# Minibinder variants against bacterial Dps

The target was the bacterial DNA protection during starvation protein (Dps).

Target sequence: MHPTRNDLPQDTRAAIVKLLNERLADAIDLQLQAKQAHWNVRGPHFISLHELFDKVSEEVTGFIDVIAERASALGGVAEGTLAAVSSRTTLPAYSLTISDGRDHVDALSKAIAAFGKQARAAIDQADSAGDANTADLFTQVSREVDKQLWFVEAHLEAKR

Starting binder sequence: RSFEEIEDEMEALEEELQEVVEALGEAAVALETAGGERRRALLRRIEYLKAEMWAILDRMSEAYDEYMRVLHQ

Predicted starting complex, target first:
Amino acid sequence: MHPTRNDLPQDTRAAIVKLLNERLADAIDLQLQAKQAHWNVRGPHFISLHELFDKVSEEVTGFIDVIAERASALGGVAEGTLAAVSSRTTLPAYSLTISDGRDHVDALSKAIAAFGKQARAAIDQADSAGDANTADLFTQVSREVDKQLWFVEAHLEAKR
Amino acid sequence: RSFEEIEDEMEALEEELQEVVEALGEAAVALETAGGERRRALLRRIEYLKAEMWAILDRMSEAYDEYMRVLHQ
């Protein structure tokens, strides 16, 4: 870890940087899955979904930045390379064979929900490690993720 | 405002969103066989409906933010 005058104990900063890099991998994977949906959606709802999915990707890019910058601020390295993301992500794989808008809504909403579960768990993990500011960061990420999930699910009438 | 009033607005916005999404889908299907002035009219309608969709999503975002502020008072 890089030297810093940050007053959090080094053991706390090391644990939080590890947590941030695990969630960074999830966030980068989610951004790519939103782009995948955006590029490949077909069907009668194309116009609305094409724009909605790109907005999700844009919002997730914001999550990537705040997570990565917090890791750096604590003296860590933000680990956002393809290899790091591929080995760490907890998101389900996104099918490369779907095209219908409802199937993309289903796939992306599952990915958003999986990330949301991890972001919500990260609130407690950061608080338990003694970094209230990182817990607050994940609280705000979690709130915004719930909003994005709502937008995606509300876009088309779901079966349930 | 109360939670109930905010929740009622959020439900109403969901319905508005679904109506605009349906209208966009209908316009997109109609566009497949349209030419001339009808095609141009459909393209203008699509741009209007896209703007409406984003206005509704902005209102949903505002309603959700208010809901979360009331929840965390």

All structures and outcomes described here were predicted by computation, and none was measured in an experiment.

## Helix 1 beside target Trp150

E14D, in the binder's first helix, made predicted binding much weaker than that of the starting design, the first incumbent. Binder Glu14 had hydrogen-bonded to target Trp150 and lain against it, whereas Asp14 only grazed target Trp150 and Ala154. Since the charge was unchanged, the shorter reach was the likely problem.

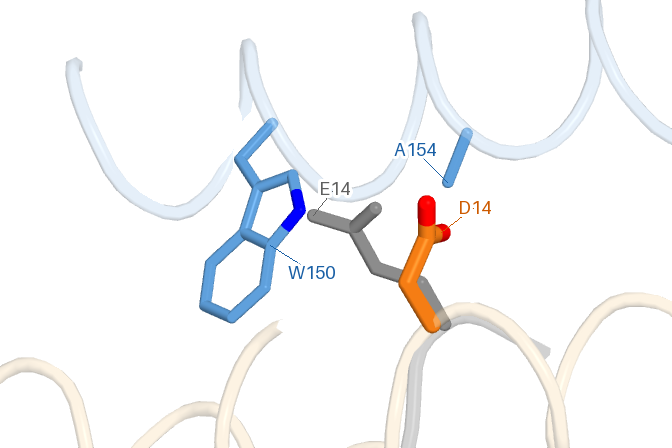
E14D beside target Trp150 and Ala154, with the old side chain in gray, the new one in orange and target residues in blue. The close-ups each come from a single predicted structure, whose polar contacts are dashed; the text counts only contacts that most of the models share.

The mutant E14G/Q18I/K50R/M53G was predicted to be severely damaging. It had no reliable placement on the target, so its contacts could not be read. The glycines removed side chains that had met target Trp150 and Ser48 and may also have loosened both helices.

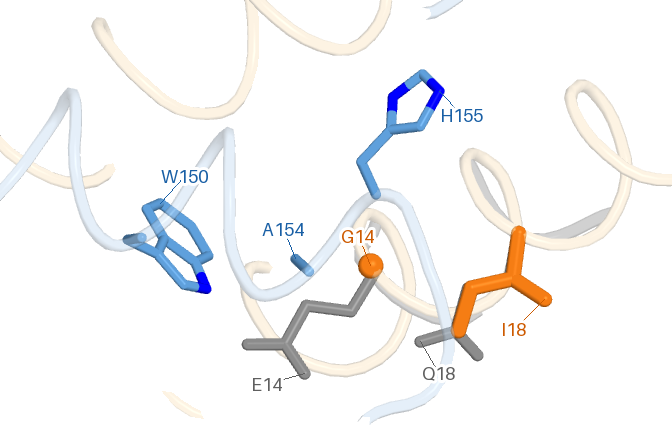
Q18I and E14G, overlaid on the earlier design's pose, with target Trp150, Ala154 and His155.

With E14W, predicted binding was far weaker. Binder Trp14 rested against target Ala154 and Glu157, giving up both the hydrogen bond and the packing with target Trp150. Added bulk apparently could not replace the glutamate's particular fit.

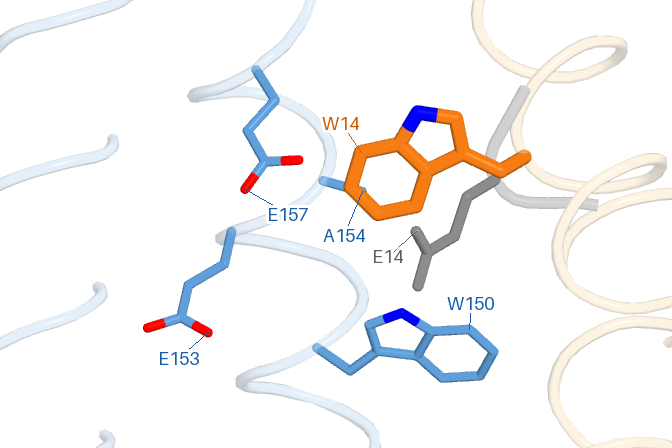
E14W with target Trp150, Glu153, Ala154 and Glu157.

## The central face, around target Ser48 and Phe151

L24Y/M53A/L57R/D65A was predicted to destabilize the complex greatly, and no trustworthy pose emerged. In the incumbent, binder Leu57 lay against target Phe151 and binder Asp65 paired with target Lys147. Charging the first contact and removing the second were plausible costs, though neither was tested alone.

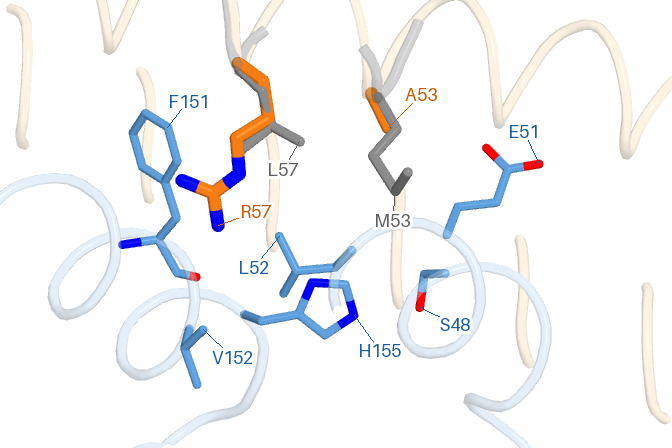
L57R and M53A, placed on the earlier design's pose, with target Ser48, Leu52, Phe151 and His155.

For L17M/V21L/L24I/M53Q, predicted binding fell steeply. The substitutions reshaped the binder surface that had faced target His45, Ser48, Ala154 and His155. The mutant's position was too uncertain to show which of them mattered.

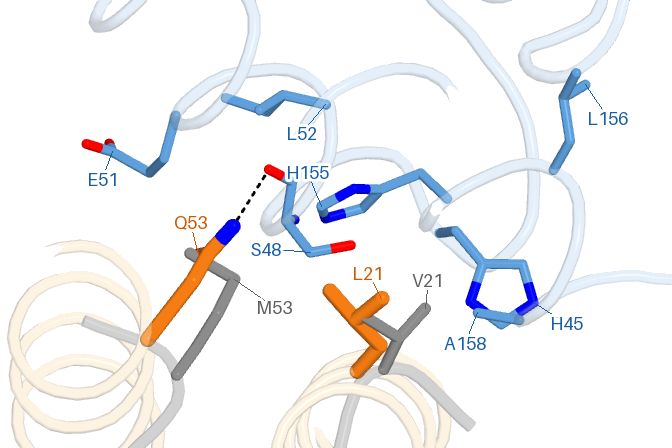
V21L and M53Q among target His45, Ser48, Glu51 and His155.

## The flanks, near target Lys147 and Glu157

Q18L/A51E/Y64F/M68Q was predicted to stabilize the complex and became the incumbent. Binder Leu18 exchanged a hydrogen bond to the backbone of target Ala154 for packing against target Leu156 and Glu157. On helix 2, Phe64 kept the tyrosine's contacts with target Lys147 and Trp150 and met Asp146 in place of Arg143. Binder Gln68 only brushed target Arg143, and binder Glu51 made no lasting contact. No single substitution could be credited.

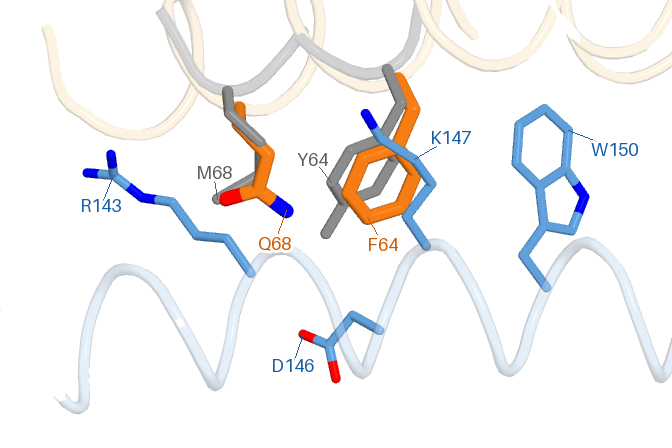
Y64F and M68Q with target Arg143, Asp146, Lys147 and Trp150.

I46M/F64D left predicted binding much weaker than the new incumbent's. Binder Met46 still touched target Ile47, but binder Asp64 retained only target Lys147, losing Asp146 and Trp150. This suggested that a small acid could not cover the surface that the aromatic ring had.

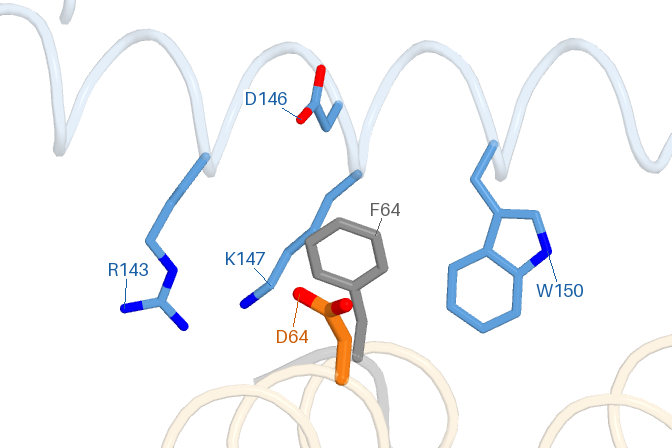
F64D facing target Arg143, Asp146, Lys147 and Trp150.

The combination M10E/L18H/L57F/F64E was predicted to be damaging. Binder Glu10 stayed on target Trp150, binder His18 hydrogen-bonded to the backbone of target Ala154, and binder Phe57 reached target Leu52 as well as Phe151. Binder Glu64, however, kept only target Lys147, as the aspartate had. Losing that ring may have outweighed the added contacts.

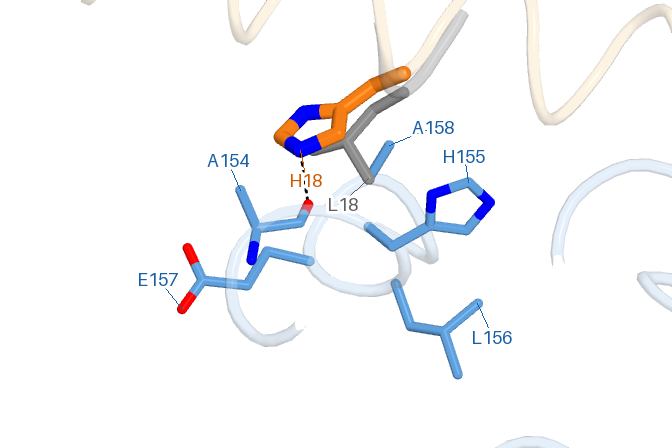
L18H beside the target stretch from Ala154 to Ala158.

E14K/S61D/D65E/Q68F gave far weaker predicted binding. Binder Lys14 formed a salt bridge with target Glu157 but left target Trp150. Binder Asp61 and Glu65 both paired with target Lys147, while sitting near the like charge of target Glu144, and binder Phe68 leaned on target Arg143. The new ion pairs seemed a poor trade for the tryptophan contact, perhaps because exposed salt bridges compete with water.

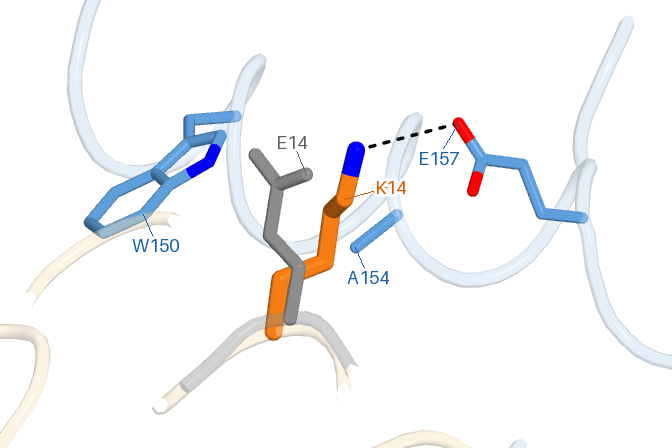
E14K with target Trp150, Ala154 and Glu157.

## Helix 1 along target Ala154 to Glu157

L17F/L18V/V21I/M60R was predicted to be strongly destabilizing, and the binder could not be placed with confidence. In the incumbent, Leu17 and Val21 both touched target His155, while binder Met60 covered target Trp150 and Phe151. Crowding at the first site or a charge at the second could have been responsible.

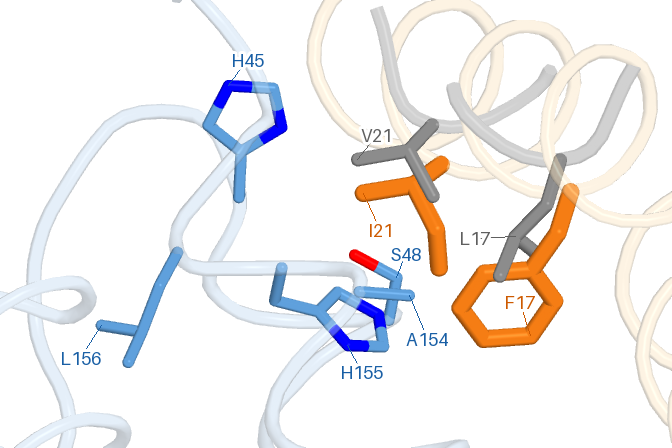
V21I and L17F with target His45, Ser48, Ala154 and His155.

After L18N/D65V, predicted binding was much weaker. Neither new side chain held a steady contact, and the binder shifted on the target. Packing against target Leu156 and Glu157 and the salt bridge to target Lys147 disappeared together, which may have freed both helices to move.

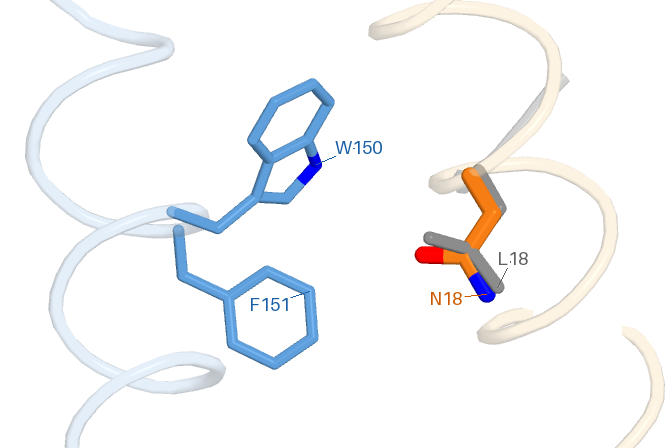
L18N, with the old binder laid onto the new pose, near target Trp150 and Phe151.

The mutant E14Y/E22M/D65I/H72E was predicted to be very damaging and yielded no dependable structure of the complex. Binder Glu22 and His72 had been marginal to the interface. Suspicion therefore fell more on replacing binder Glu14 and Asp65, the polar partners of target Trp150 and Lys147.

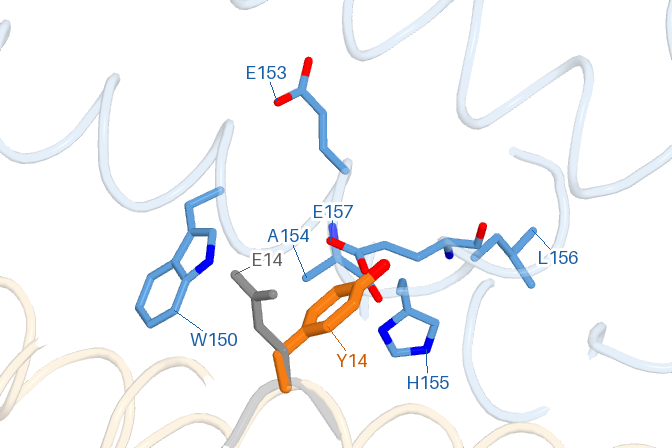
E14Y, superimposed on the earlier design's pose, with target Trp150, Glu153, Ala154 and Glu157.

L17A/L18W/E22Q/M53T sharply weakened predicted binding. The smaller binder residues Ala17 and Thr53 no longer reached target Ala154, His155 or Ser48, and binder Trp18 lay against target Arg160 instead of Leu156 and Glu157. Binder Gln22 remained peripheral. Thinner packing at the center of the interface was a likely cause.

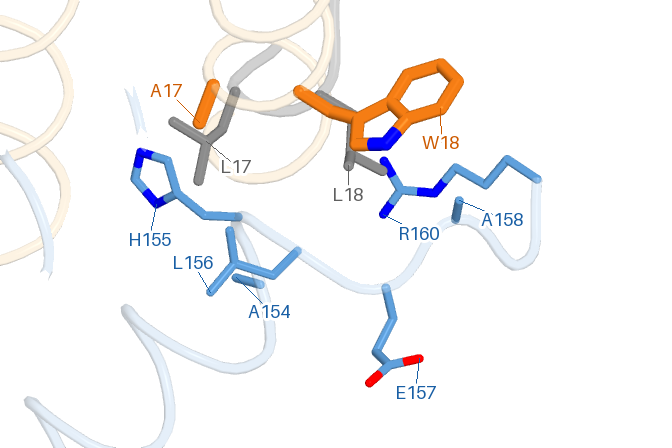
L18W and L17A with target Ala154, His155, Leu156, Glu157 and Arg160.

## Both helices, around target Trp150 and His155

M60L, in helix 2, was predicted to destabilize the complex substantially. Binder Leu60 touched target Trp150 and Phe151 just as methionine had, so the contacts did not explain the result. Possibly the flexible, unbranched methionine fitted the two rings more closely.

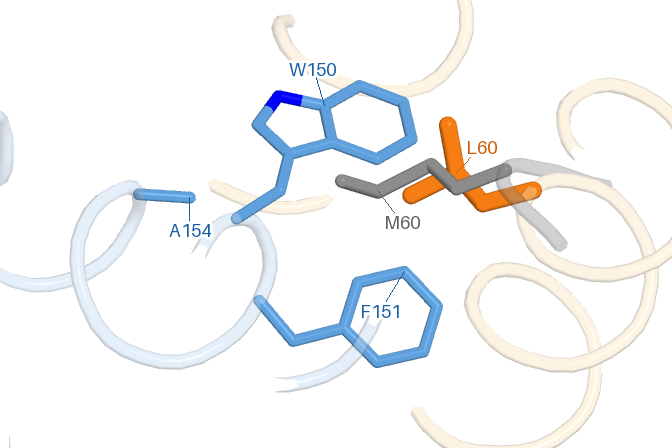
M60L against target Trp150, Phe151 and Ala154.

With L18Q/D58G, predicted binding was stronger, and this mutant became the incumbent. Binder Gln18, the starting residue at that position, hydrogen-bonded to the backbone of target Ala154 and Glu157. An amide plausibly suited the exposed backbone where the target helix ended. Binder position 58 had no steady contact before or after, but its contribution could not be separated.

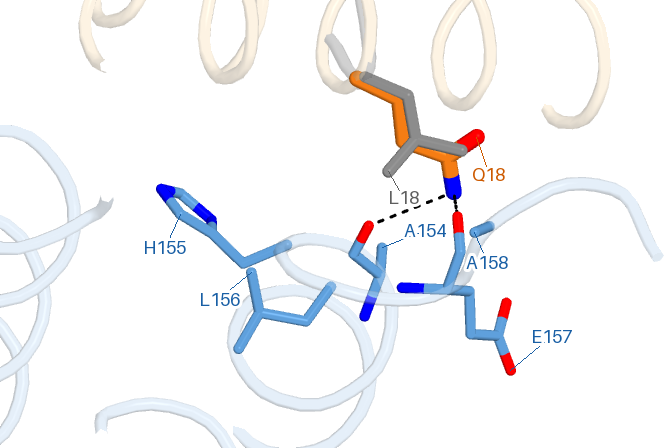
L18Q alongside target Ala154, His155, Leu156, Glu157 and Ala158.

E14M/G25L/I46N/M60F was predicted to be highly damaging, and its binding mode was unresolved. It replaced binder Glu14 and Met60, each already sensitive to single substitutions. It also added bulk near target Pro44 and put a polar residue opposite target Ile47, leaving several possible causes.

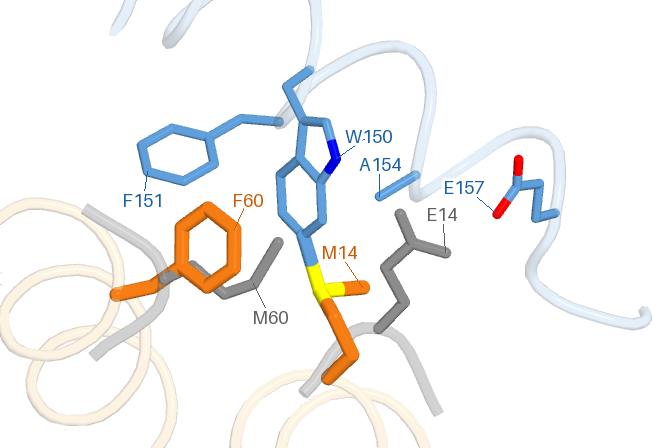
M60F and E14M with target Trp150, Phe151, Ala154 and Glu157.

For L17F/L57V/D65N/Q68K, predicted binding was far weaker, with no credible pose to inspect. The incumbent's contacts suggested that binder Phe17 might crowd target Ala154 and His155, and that binder Val57 might fall short of target Phe151. Neutral Asn65 on the binder could not keep the salt bridge to target Lys147.

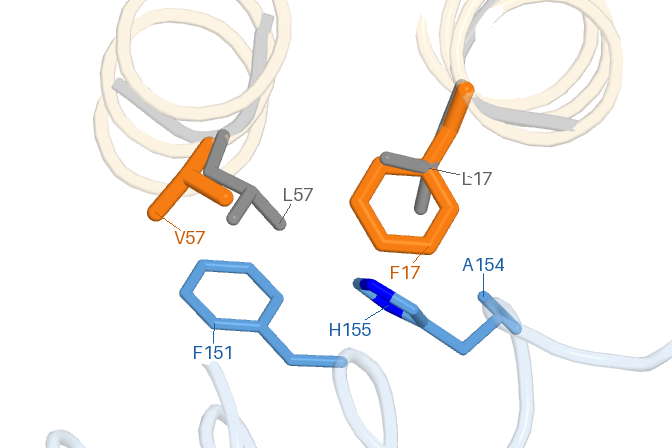
L17F and L57V, set onto the earlier design's pose, with target Phe151, Ala154 and His155.

M53Q was predicted to be advantageous and was carried into the incumbent. Binder Met53 had rested on target Ser48 and Glu51. Gln53 stayed against target Ser48 and added hydrogen bonds to its backbone and to target His155, so an amide of similar length appeared to suit this partly polar site. Binder Leu57 also gained contact with target His155, although binder Gln18 lost its bond to target Ala154 and some packing on target Ile47 and Glu51 was lost. The same substitution had been part of L17M/V21L/L24I/M53Q on the starting design, which showed how a group's outcome could mislead about one member.

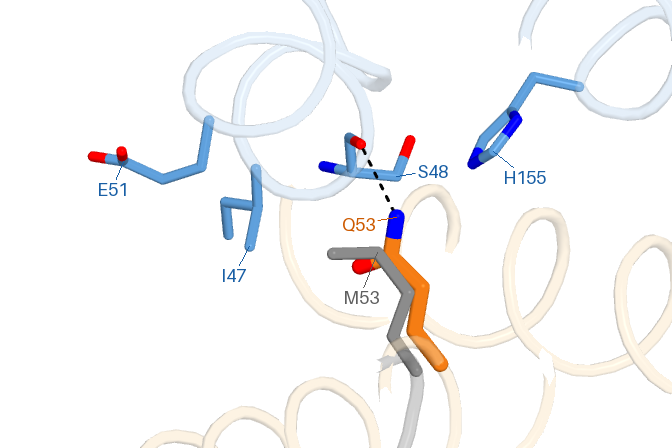
M53Q with target Ile47, Ser48, Glu51 and His155.

L24E/Q53M/M60I/F64Y made predicted binding much weaker, and no convincing pose was found. It removed the amide of binder Gln53, put a charge where binder Leu24 had met target Ser48, and again gave binder position 60 a branched side chain. Tyr64 had fitted in the starting binder and seemed a less likely cause.

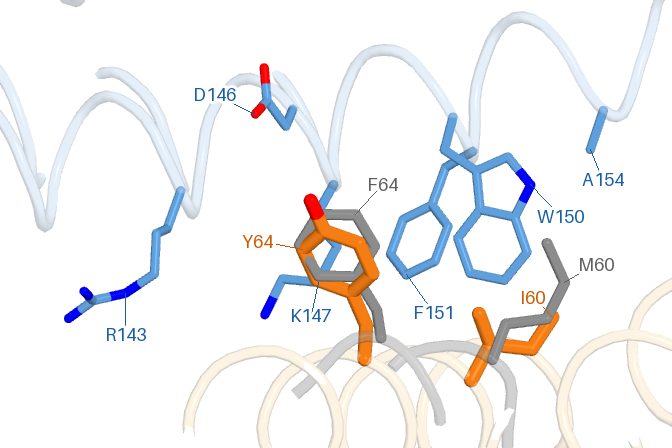
F64Y and M60I with target Asp146, Lys147, Trp150 and Phe151.

## The whole interface

The best design overall was the incumbent produced by M53Q. It differed from the start by A51E/M53Q/D58G/Y64F/M68Q, and its predicted binding was far stronger, with a confidently modelled interface.

Final binder sequence: RSFEEIEDEMEALEEELQEVVEALGEAAVALETAGGERRRALLRRIEYLKEEQWAILGRMSEAFDEYQRVLHQ

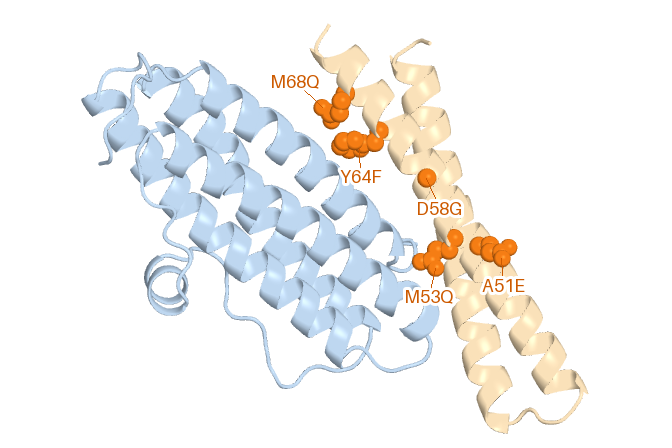
The final complex, with the target in pale blue, the binder in pale orange and side chains that differ from the start as orange spheres.

The predictions favored a binder that surrounded target Trp150 and Phe151, using binder Met10, Glu14, Leu57, Met60 and Phe64. The clearest evidence came from single substitutions in the binder. Position 14 preferred a glutamate able to hydrogen-bond to the tryptophan, position 60 preferred methionine to leucine, and position 53 preferred a glutamine linking target Ser48 and His155.

Support for the other preferences came from grouped substitutions and modelled contacts. These pointed to an aromatic ring at binder position 64, an acid at 65 for target Lys147, a glutamine at binder position 18 beside target Glu157, and aliphatic residues of moderate size at binder positions 17, 21 and 24. Binder Trp54 lay across target Glu51, Leu52 and Lys55 but was never varied.

The predictions disfavored shortening or enlarging binder Glu14 and branching at binder position 60. Less directly, they argued against acids at binder position 64, new charges in the central packing, and extra salt bridges gained at the expense of contact with target Trp150.